User: The target is a GatB/YqeY domain-containing protein from the Microgenomates group.

Target sequence: MLIEKVRTDLYQATKARDLPRVRALRMLISSLEYLEKRGSQVTTEDEMAAVKLEIKKRKEAIEAFGQVGEQERVKDEEDEMKVLMEYMPEQVGEDEVRKVVKEVVGEAGEGVNKGMVIGKVIGKIGKEKVDGNLVARIVNELVK

Starting nanobody, numbered sequentially: EVQLVESGGGLVQAGGSLRLSCVASGIGAGLYYVAWYRQPPGNERDWVATITLVRIKYADSVKGRFTVSRDNAKNTLYLQMNSLEPEDTATYYCWDYFNDIWGQGTLVTVSS

A model of the two together, with the target as the first chain:
């Protein structure tokens, strides 16, 4: 759960007196807690959208402060944005997909079906990190 | 409206080099999370490299041959491609994560 990781990271940042990190993570926690309060199950996609939104807010603030010459505030917002960037998903290409497909097939043994392999691979990598059509092609190549 | 325009593609012999550019324009066009993808003929888009404020990452197939860089003054992302191979033939796209905008692509053809 992303919110549990962020809470742990906030505790560590507080002990280290890393003020930009504390400010950024407090804002992210507030957004993640709002998602939990909606009463529906929070998905990985919802969590990533919250991170994306918090970064967009810093992006807008950077533009606004930059236009009025508030360069110290621009730097503060950039420092906070860099903290939030640590929680962004990383993109995955064919090379990593092949590694994960081989791993899933090896764990499953004989008699696996392609749909199960595709689902497990997407689950391990993360739906937001990879093209499902690419995964399907690689599975078709490696699973007969 | 944020727009991305790739350029610099062309025909090159194996072993050659090209530098691709991705120019961003429009309101909110800052390049904070941008990636290069490529689409070989008849295949899916495949991730090549990502540059963010904190990280640069490359696909294994291009590590050591391709380098991403950014010119903030020109709002431009570059992809320097060295030691090109025929399997690098593709249409290359830049993608802005935050705006979810793709460029139109630039074709790179590597002949043997």
């Amino acid at each position: 759960m992303l919110i549990e990781k962020v809470r742990t990271d906030l505790y560590q940042a507080t002990k280290a007196r890393d003020l930009p990190r504390v400010r950024a993570l407090r804002m992210l926690i507030s957004s993640l807690e709002y998602l939990e309060k909606r009463g529906s199950q929070v998905t990985t996609e919802d969590e990533m959208a919250a991170v994306k939104l918090e970064i967009k807010k810093r992006k807008e603030a950077i533009e606004a402060f930059g236009q009025v010459g508030e360069q110290e505030r621009v730097k503060d917002e950039e420092d906070e944005m860099k903290v939030l960037m640590e929680y962004m998903p990383e993109q995955v290409g064919e090379d990593e997909v092949r590694k994960v497909v081989k791993e899933v097939v090896g764990e499953a043994g004989e008699g696996v079906n392609k749909g199960m392999v595709i689902g497990k691979v997407i689950g391990k990598i993360g739906k937001e990190k990879v093209d499902g059509n690419l995964v399907a092609r690689i599975v078709n190549e490696l699973v007969k | 409206e944020v727009q991305l325009v790739e350029s610099g593609g062309g025909l090159v012999q194996a072993g050659g080099s090209l530098r691709l550019s991705c120019v961003a324009s429009g309101i909110g066009a800052g390049l904070y999370y941008v990636a290069w993808y490529r689409q070989p003929p008849g295949n899916e888009r495949d991730w090549v490299a990502t540059i963010t404020l904190v990280r640069i990452k490359y696909a294994d197939s291009v590590k050591g041959r391709f380098t991403v860089s950014r010119d903030n003054a020109k709002n431009t992302l570059y992809l320097q491609m060295n030691s090109l191979e025929p399997e690098d033939t593709a249409t290359y796209y830049c993608w802005d994560y935050f705006n979810d905008i793709w460029g139109q692509g630039t074709l790179v053809t590597v002949s043997s």

Model: All structures and binding changes here are computed predictions, with no measurement to confirm them.

User: What do the binder mutations T50A and L53V do?

Model: This variant is a far poorer predicted binder, so the starting design remains the baseline. In CDR2, Thr50 only grazes target Gln91, while Leu53 rests against target Met81, Lys82 and Met85. The variant has no reliable pose. Valine may be too short for that helical patch, but the two mutations cannot be separated.

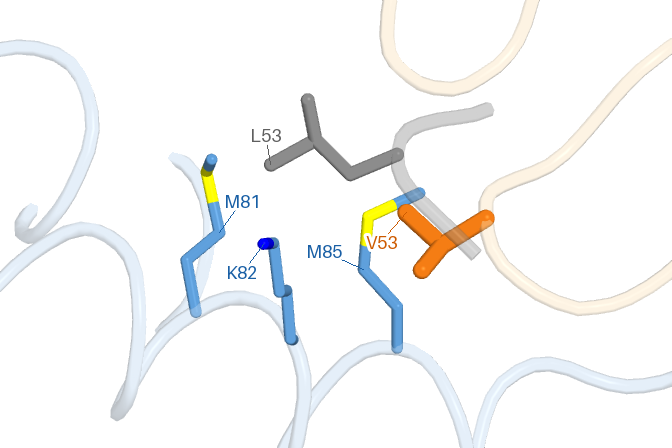
L53V beside target Met81, Lys82 and Met85, with the old side chain gray, the new one orange and target residues blue. Throughout, dashed lines are the polar contacts of just the one model drawn; the text counts only contacts that most of the models share.

User: What about Y97F and F98I in CDR3?

Model: The score is about level, and neither is kept. Phe97 retains tyrosine's contacts with target Lys52 and Met88 and adds a backbone hydrogen bond to Lys52, suggesting the hydroxyl is dispensable. Ile98 still meets target Ile55 and Lys56 but loses Lys52, Met85 and Met88. Binder Thr50 replaces Tyr37 in hydrogen bonding to target Gln91.

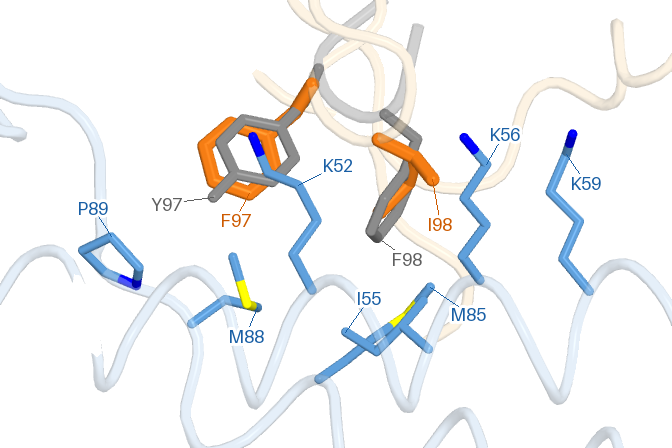
Y97F and F98I near target Lys52, Ile55, Lys56 and Met88.

User: How do Y32F and L53R fare?

Model: They are markedly inferior by the score and are dropped. In the baseline, CDR1's Tyr32 lies against target Lys59 and Met81, but the variant's placement is uncertain. Arg53 would bring positive charge beside target Lys82 and two methionines, a plausible mismatch, though losing the Tyr32 hydroxyl could also matter.

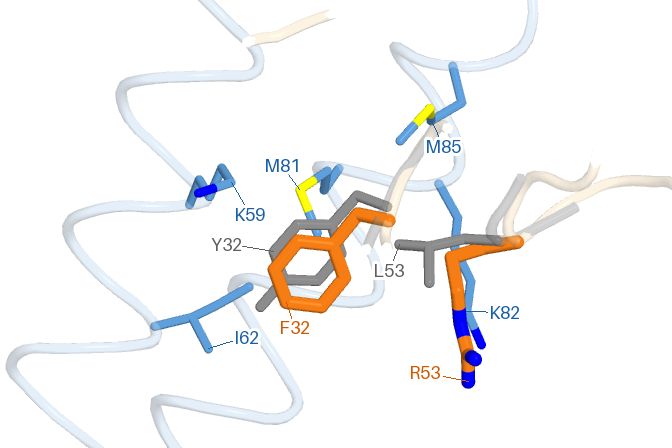
Y32F and L53R, overlaid on the earlier pose, near target Lys59, Met81, Lys82 and Met85.

User: And L53M with V54I?

Model: This is a better predicted binder and becomes the baseline. Met53 keeps leucine's contacts with target Met81, Lys82 and Met85 and also reaches Glu78. Ile54 keeps valine's contacts with Lys82 and Met85 and adds Glu86. Slightly longer nonpolar side chains probably cover more of this helix, including the hydrocarbon stems of its charged residues.

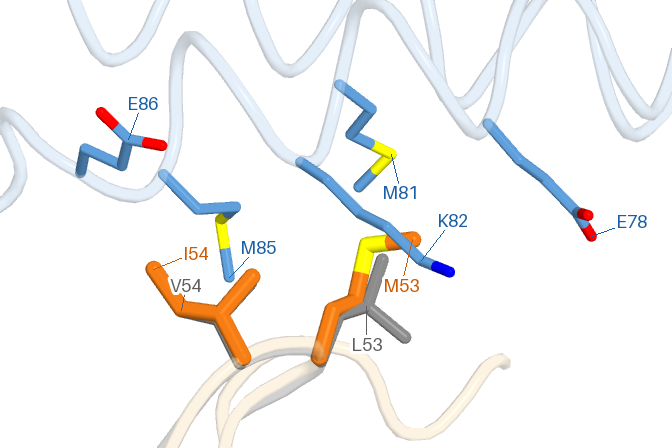
L53M and V54I against target Glu78, Met81, Lys82, Met85 and Glu86.

User: What happens with M53E and F98V?

Model: Predicted binding is much poorer, and the baseline stands. No trustworthy pose emerges. Glu53 would put a carboxylate near target Glu78 and the methionines, while valine may be too small to replace Phe98 against target Lys52, Ile55, Met85 and Met88. Either could be responsible.

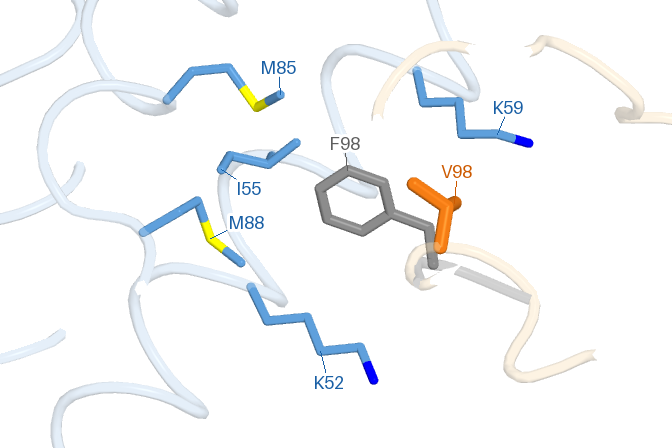
F98V, overlaid on the earlier pose, near target Lys52, Ile55, Met85 and Met88.

User: Suppose CDR3 takes W95R and Y97R.

Model: That variant is far inferior by the score and is discarded. Trp95 lies against target Gln91, and Tyr97 against target Lys52 and Met88. With arginines there, the complex cannot be placed reliably. Trading both aromatic surfaces for positive charges near a lysine is a likely reason.

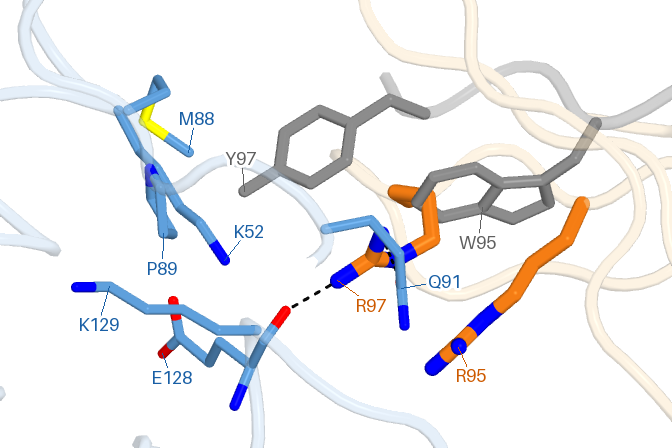
W95R and Y97R near target Lys52, Met88 and Gln91.

User: What about R55K and A59Y in CDR2?

Model: The result is a much poorer predicted binder, so both are left behind. Lys55 preserves arginine's salt bridge to target Glu90. Ala59 only brushes target Asp95, whereas Tyr59 contacts and hydrogen bonds to Glu94. However, binder Tyr37 loses its hydrogen bond to target Gln91, and binder Glu44 loses both its contact with Leu134 and its salt bridge to Arg137. The bulkier tyrosine may displace the framework.

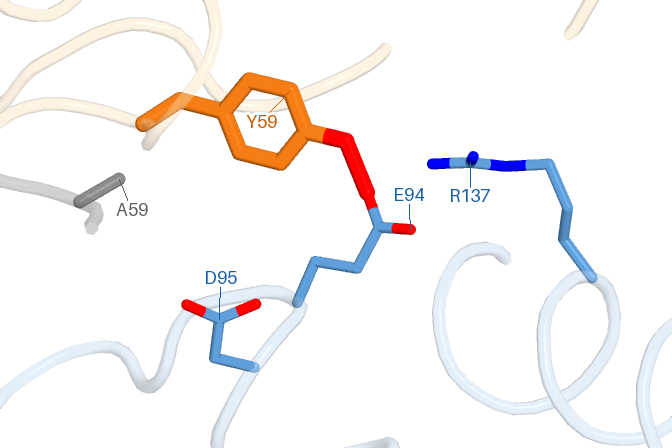
A59Y near target Glu94, Asp95 and Arg137.

User: How does G28D with M53W compare?

Model: It is inferior by a wide margin in the score and is not adopted. In CDR1, Gly28's backbone hydrogen bond to target Lys59 disappears, and Asp28 sits near the like-charged target Glu63. Trp53 keeps target Met81, Lys82 and Met85 but loses Glu78. Binder Tyr97 gains a backbone bond to target Lys52, while binder Asp46 and Phe98 lose packing with Glu94 and Met85, respectively. Repulsion and bulk may both contribute.

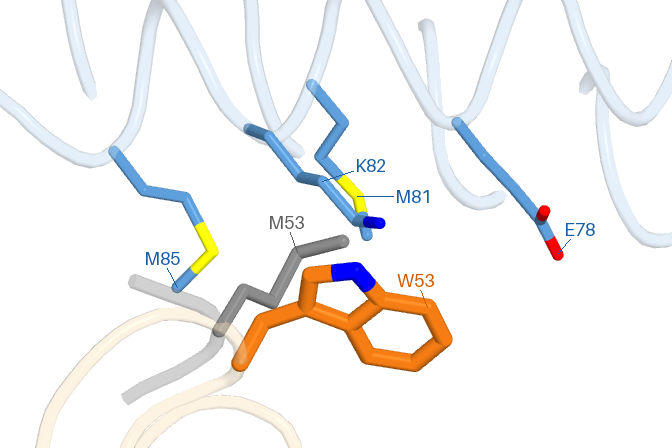
M53W beside target Glu78, Met81, Lys82 and Met85.

User: And G28N with Y33A, both in CDR1?

Model: This pair is superior by the score and joins the baseline. Asn28 keeps the backbone bond to target Lys59 and meets Glu63 without adding charge. Ala33 merely skims target Met88, giving up tyrosine's packing with Met85 and Met88 and its hydrogen bond to the Pro89 backbone.

Elsewhere, binder Ser61 and Tyr97 gain hydrogen bonds to target Asp95 and Lys52, respectively. Binder Asp60 no longer crowds the like-charged Asp95, though binder Thr52 loses Met85. Removing the ring may let the nanobody settle differently, but neither mutation is tested alone.

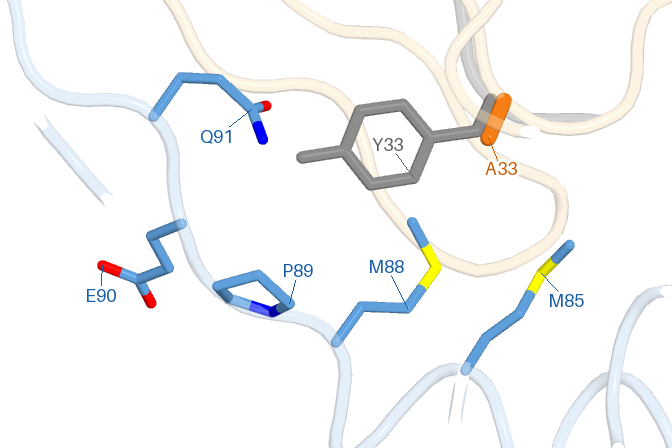
Y33A near target Met85, Met88 and Pro89.

User: What do Y97L and F98H do?

Model: They make a far poorer predicted binder with no dependable pose, and neither stays. In the baseline, Tyr97 meets target Lys52 and Met88, while Phe98 spans those two plus Ile55, Lys56 and Met85. Leucine lacks the flat ring, and histidine is probably too polar for this patch.

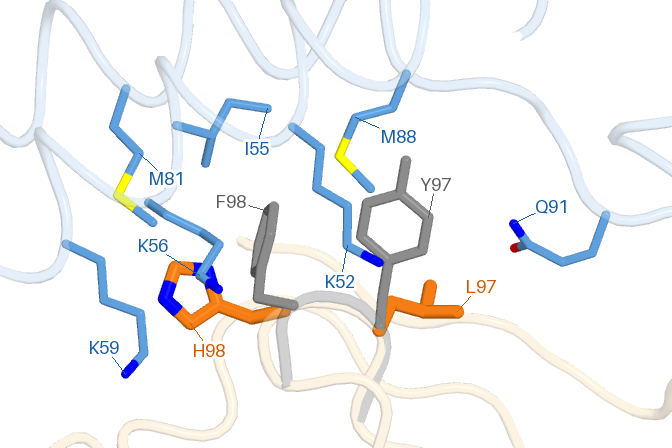
Y97L and F98H, overlaid on the earlier pose, near target Lys52, Ile55, Lys56 and Met88.

User: How about N28D and N99S?

Model: Predicted binding is essentially unchanged, so the baseline is retained. Asp28 keeps the backbone bond to target Lys59, but its contact with Glu63 becomes a like-charge encounter. CDR3's Asn99 hardly reaches Lys59, and Ser99 has no lasting contact. Binder Tyr97 picks up target Pro89. Aspartate seems tolerable here, so its charge alone may not explain the G28D and M53W result.

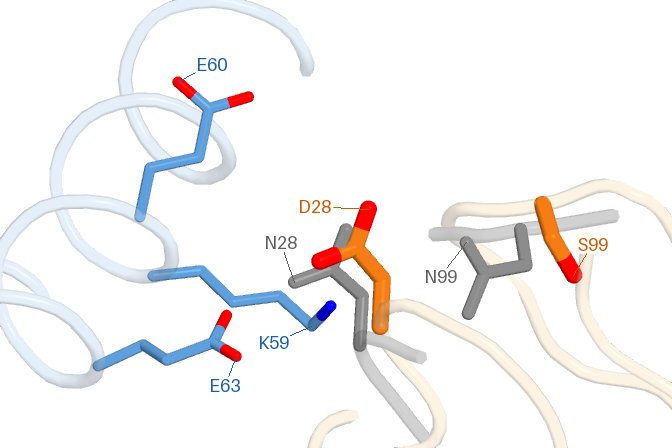
N28D and N99S near target Lys59, Glu60 and Glu63.

User: What follows from A33V and Y97Q?

Model: The variant is greatly inferior by the score and is set aside. Its pose is unresolved. Gln97 replaces the ring against target Lys52 and Met88 with a flexible polar group, which probably packs less well. Branched Val33 might also fit awkwardly where alanine just reaches Met88.

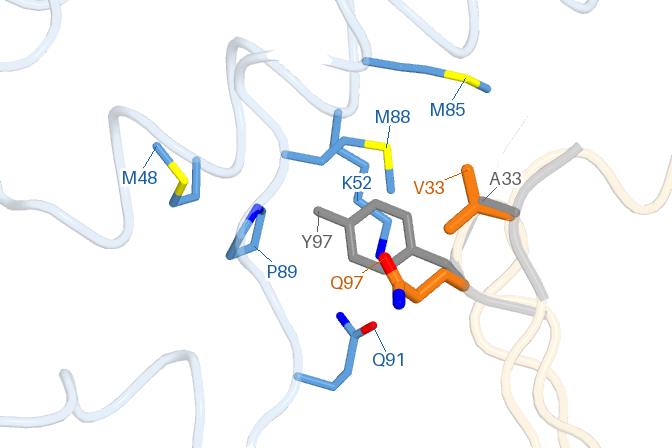
A33V and Y97Q, overlaid on the earlier pose, near target Lys52, Met85 and Met88.

User: And Y97L paired with N28E?

Model: This is a much poorer predicted binder, and the baseline holds. Glu28 loses asparagine's contacts with target Lys59 and Glu63. Leu97 keeps the backbone bond to target Lys52, but its side chain leaves Lys52 and Met88 for Gln91. Binder Glu44, Met53 and Phe98 also lose packing with target Arg137, Glu78 and Lys56, respectively. Both Leu97 variants fare badly, which hints that the ring matters.

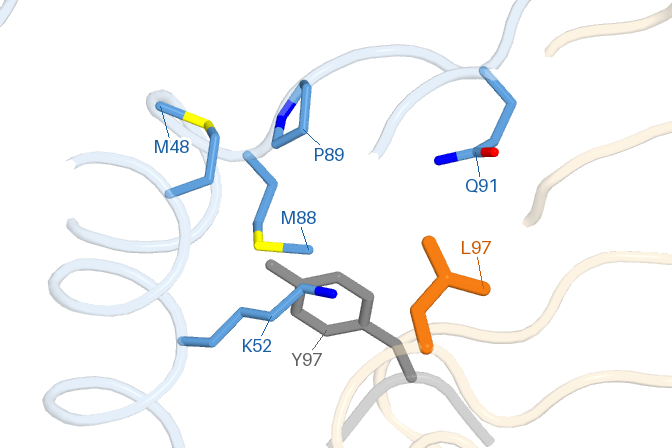
Y97L near target Lys52, Met88 and Gln91.

User: What about R55S and F98L?

Model: By the score this variant is superior, and it becomes the baseline. Arg55 by now only grazes target Glu90, and Ser55 makes no stable contact. Leu98 keeps target Ile55 and gains Lys59, while giving up Lys52, Lys56, Met85 and Met88. Binder Thr52 gains target Met88, and binder Trp47 loses target Gly93. Leucine suits nonpolar Ile55, but the contacts do not clearly explain the gain.

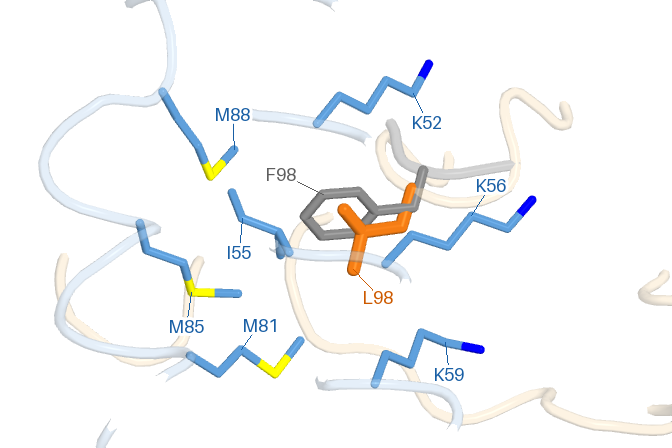
F98L among target Lys52, Ile55, Lys56, Lys59, Met85 and Met88.

User: How do Y97D and L98M fare?

Model: Predicted binding is far poorer, and neither is carried forward. The variant lacks a credible pose. Aspartate could in principle pair with target Lys52, but it cannot supply tyrosine's broad surface against Lys52 and Met88. Whether methionine can replace Leu98 against target Ile55 and Lys59 remains open.

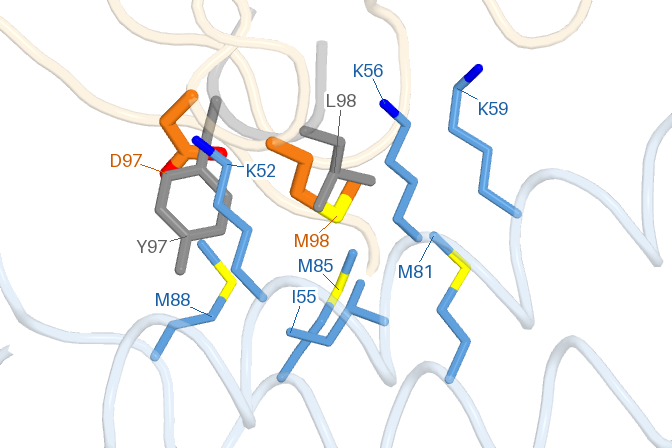
Y97D and L98M, overlaid on the earlier pose, near target Lys52, Ile55, Lys59 and Met88.

User: What happens with A33E and M53K?

Model: The pair is strongly inferior by the score and is not kept. No pose can be trusted. Glu33 would place a charge where alanine now rests on target Met88, and Lys53 would place another beside target Met81, Lys82 and Met85. Burying charges against methionines is probably costly, even with target Glu78 nearby.

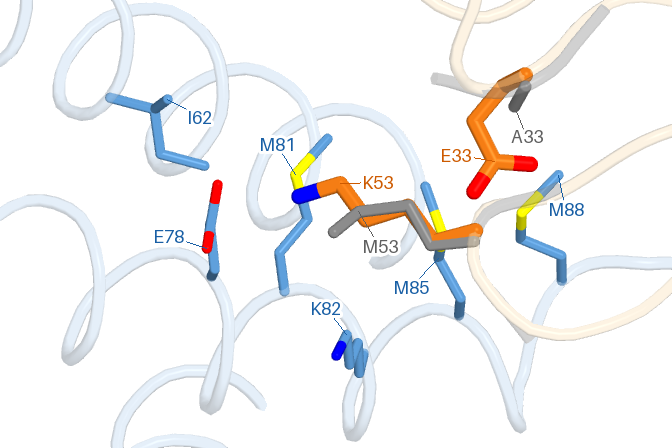
A33E and M53K, overlaid on the earlier pose, near target Glu78, Met81, Lys82, Met85 and Met88.

User: Which design is best overall?

Model: The one carrying G28N, Y33A, L53M, V54I, R55S and F98L. It is a far better predicted binder than the start, with a confidently modelled interface.

Final sequence: EVQLVESGGGLVQAGGSLRLSCVASGINAGLYAVAWYRQPPGNERDWVATITMISIKYADSVKGRFTVSRDNAKNTLYLQMNSLEPEDTATYYCWDYLNDIWGQGTLVTVSS

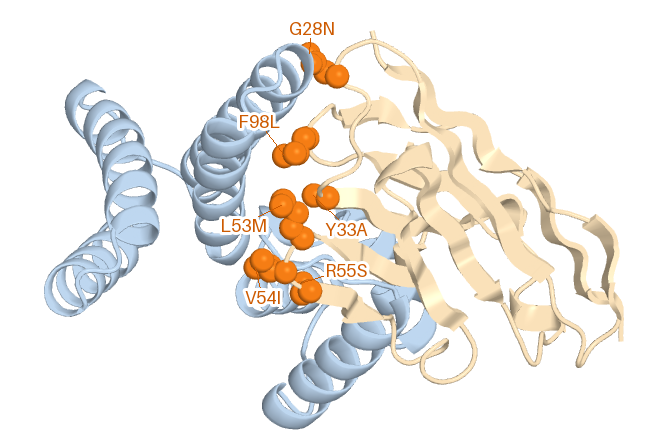
The final complex, with the target pale blue, the binder pale orange and side chains that differ from the start as orange spheres.

User: What does this target want from a binder?

Model: The predictions favor nonpolar coverage of its methionine-rich helical face. Binder Met53 and Ile54 cover the stretch from target Glu78 to Glu86, and Tyr32 meets target Lys59 and Met81. Position 97 appears to need an aromatic ring, tyrosine or phenylalanine, against target Lys52 and Met88. At 98, leucine, isoleucine or phenylalanine can meet target Ile55. Alanine suffices at 33, and Asn28 holds a backbone bond to target Lys59.

Polar contacts complete the modelled interface. Binder Glu44, Lys57 and Asp60 form salt bridges with target Arg137, Glu90 and Lys99, respectively, and binder Ser61 hydrogen bonds to target Asp95.

The predictions disfavor variants with charge, valine or tryptophan at binder position 53, a nonaromatic residue at 97, valine or histidine at 98, glutamate at 28 or 33, or tyrosine at 59. Since every mutation comes paired with another, these preferences are inferences, firmest where they recur at 53 and 97.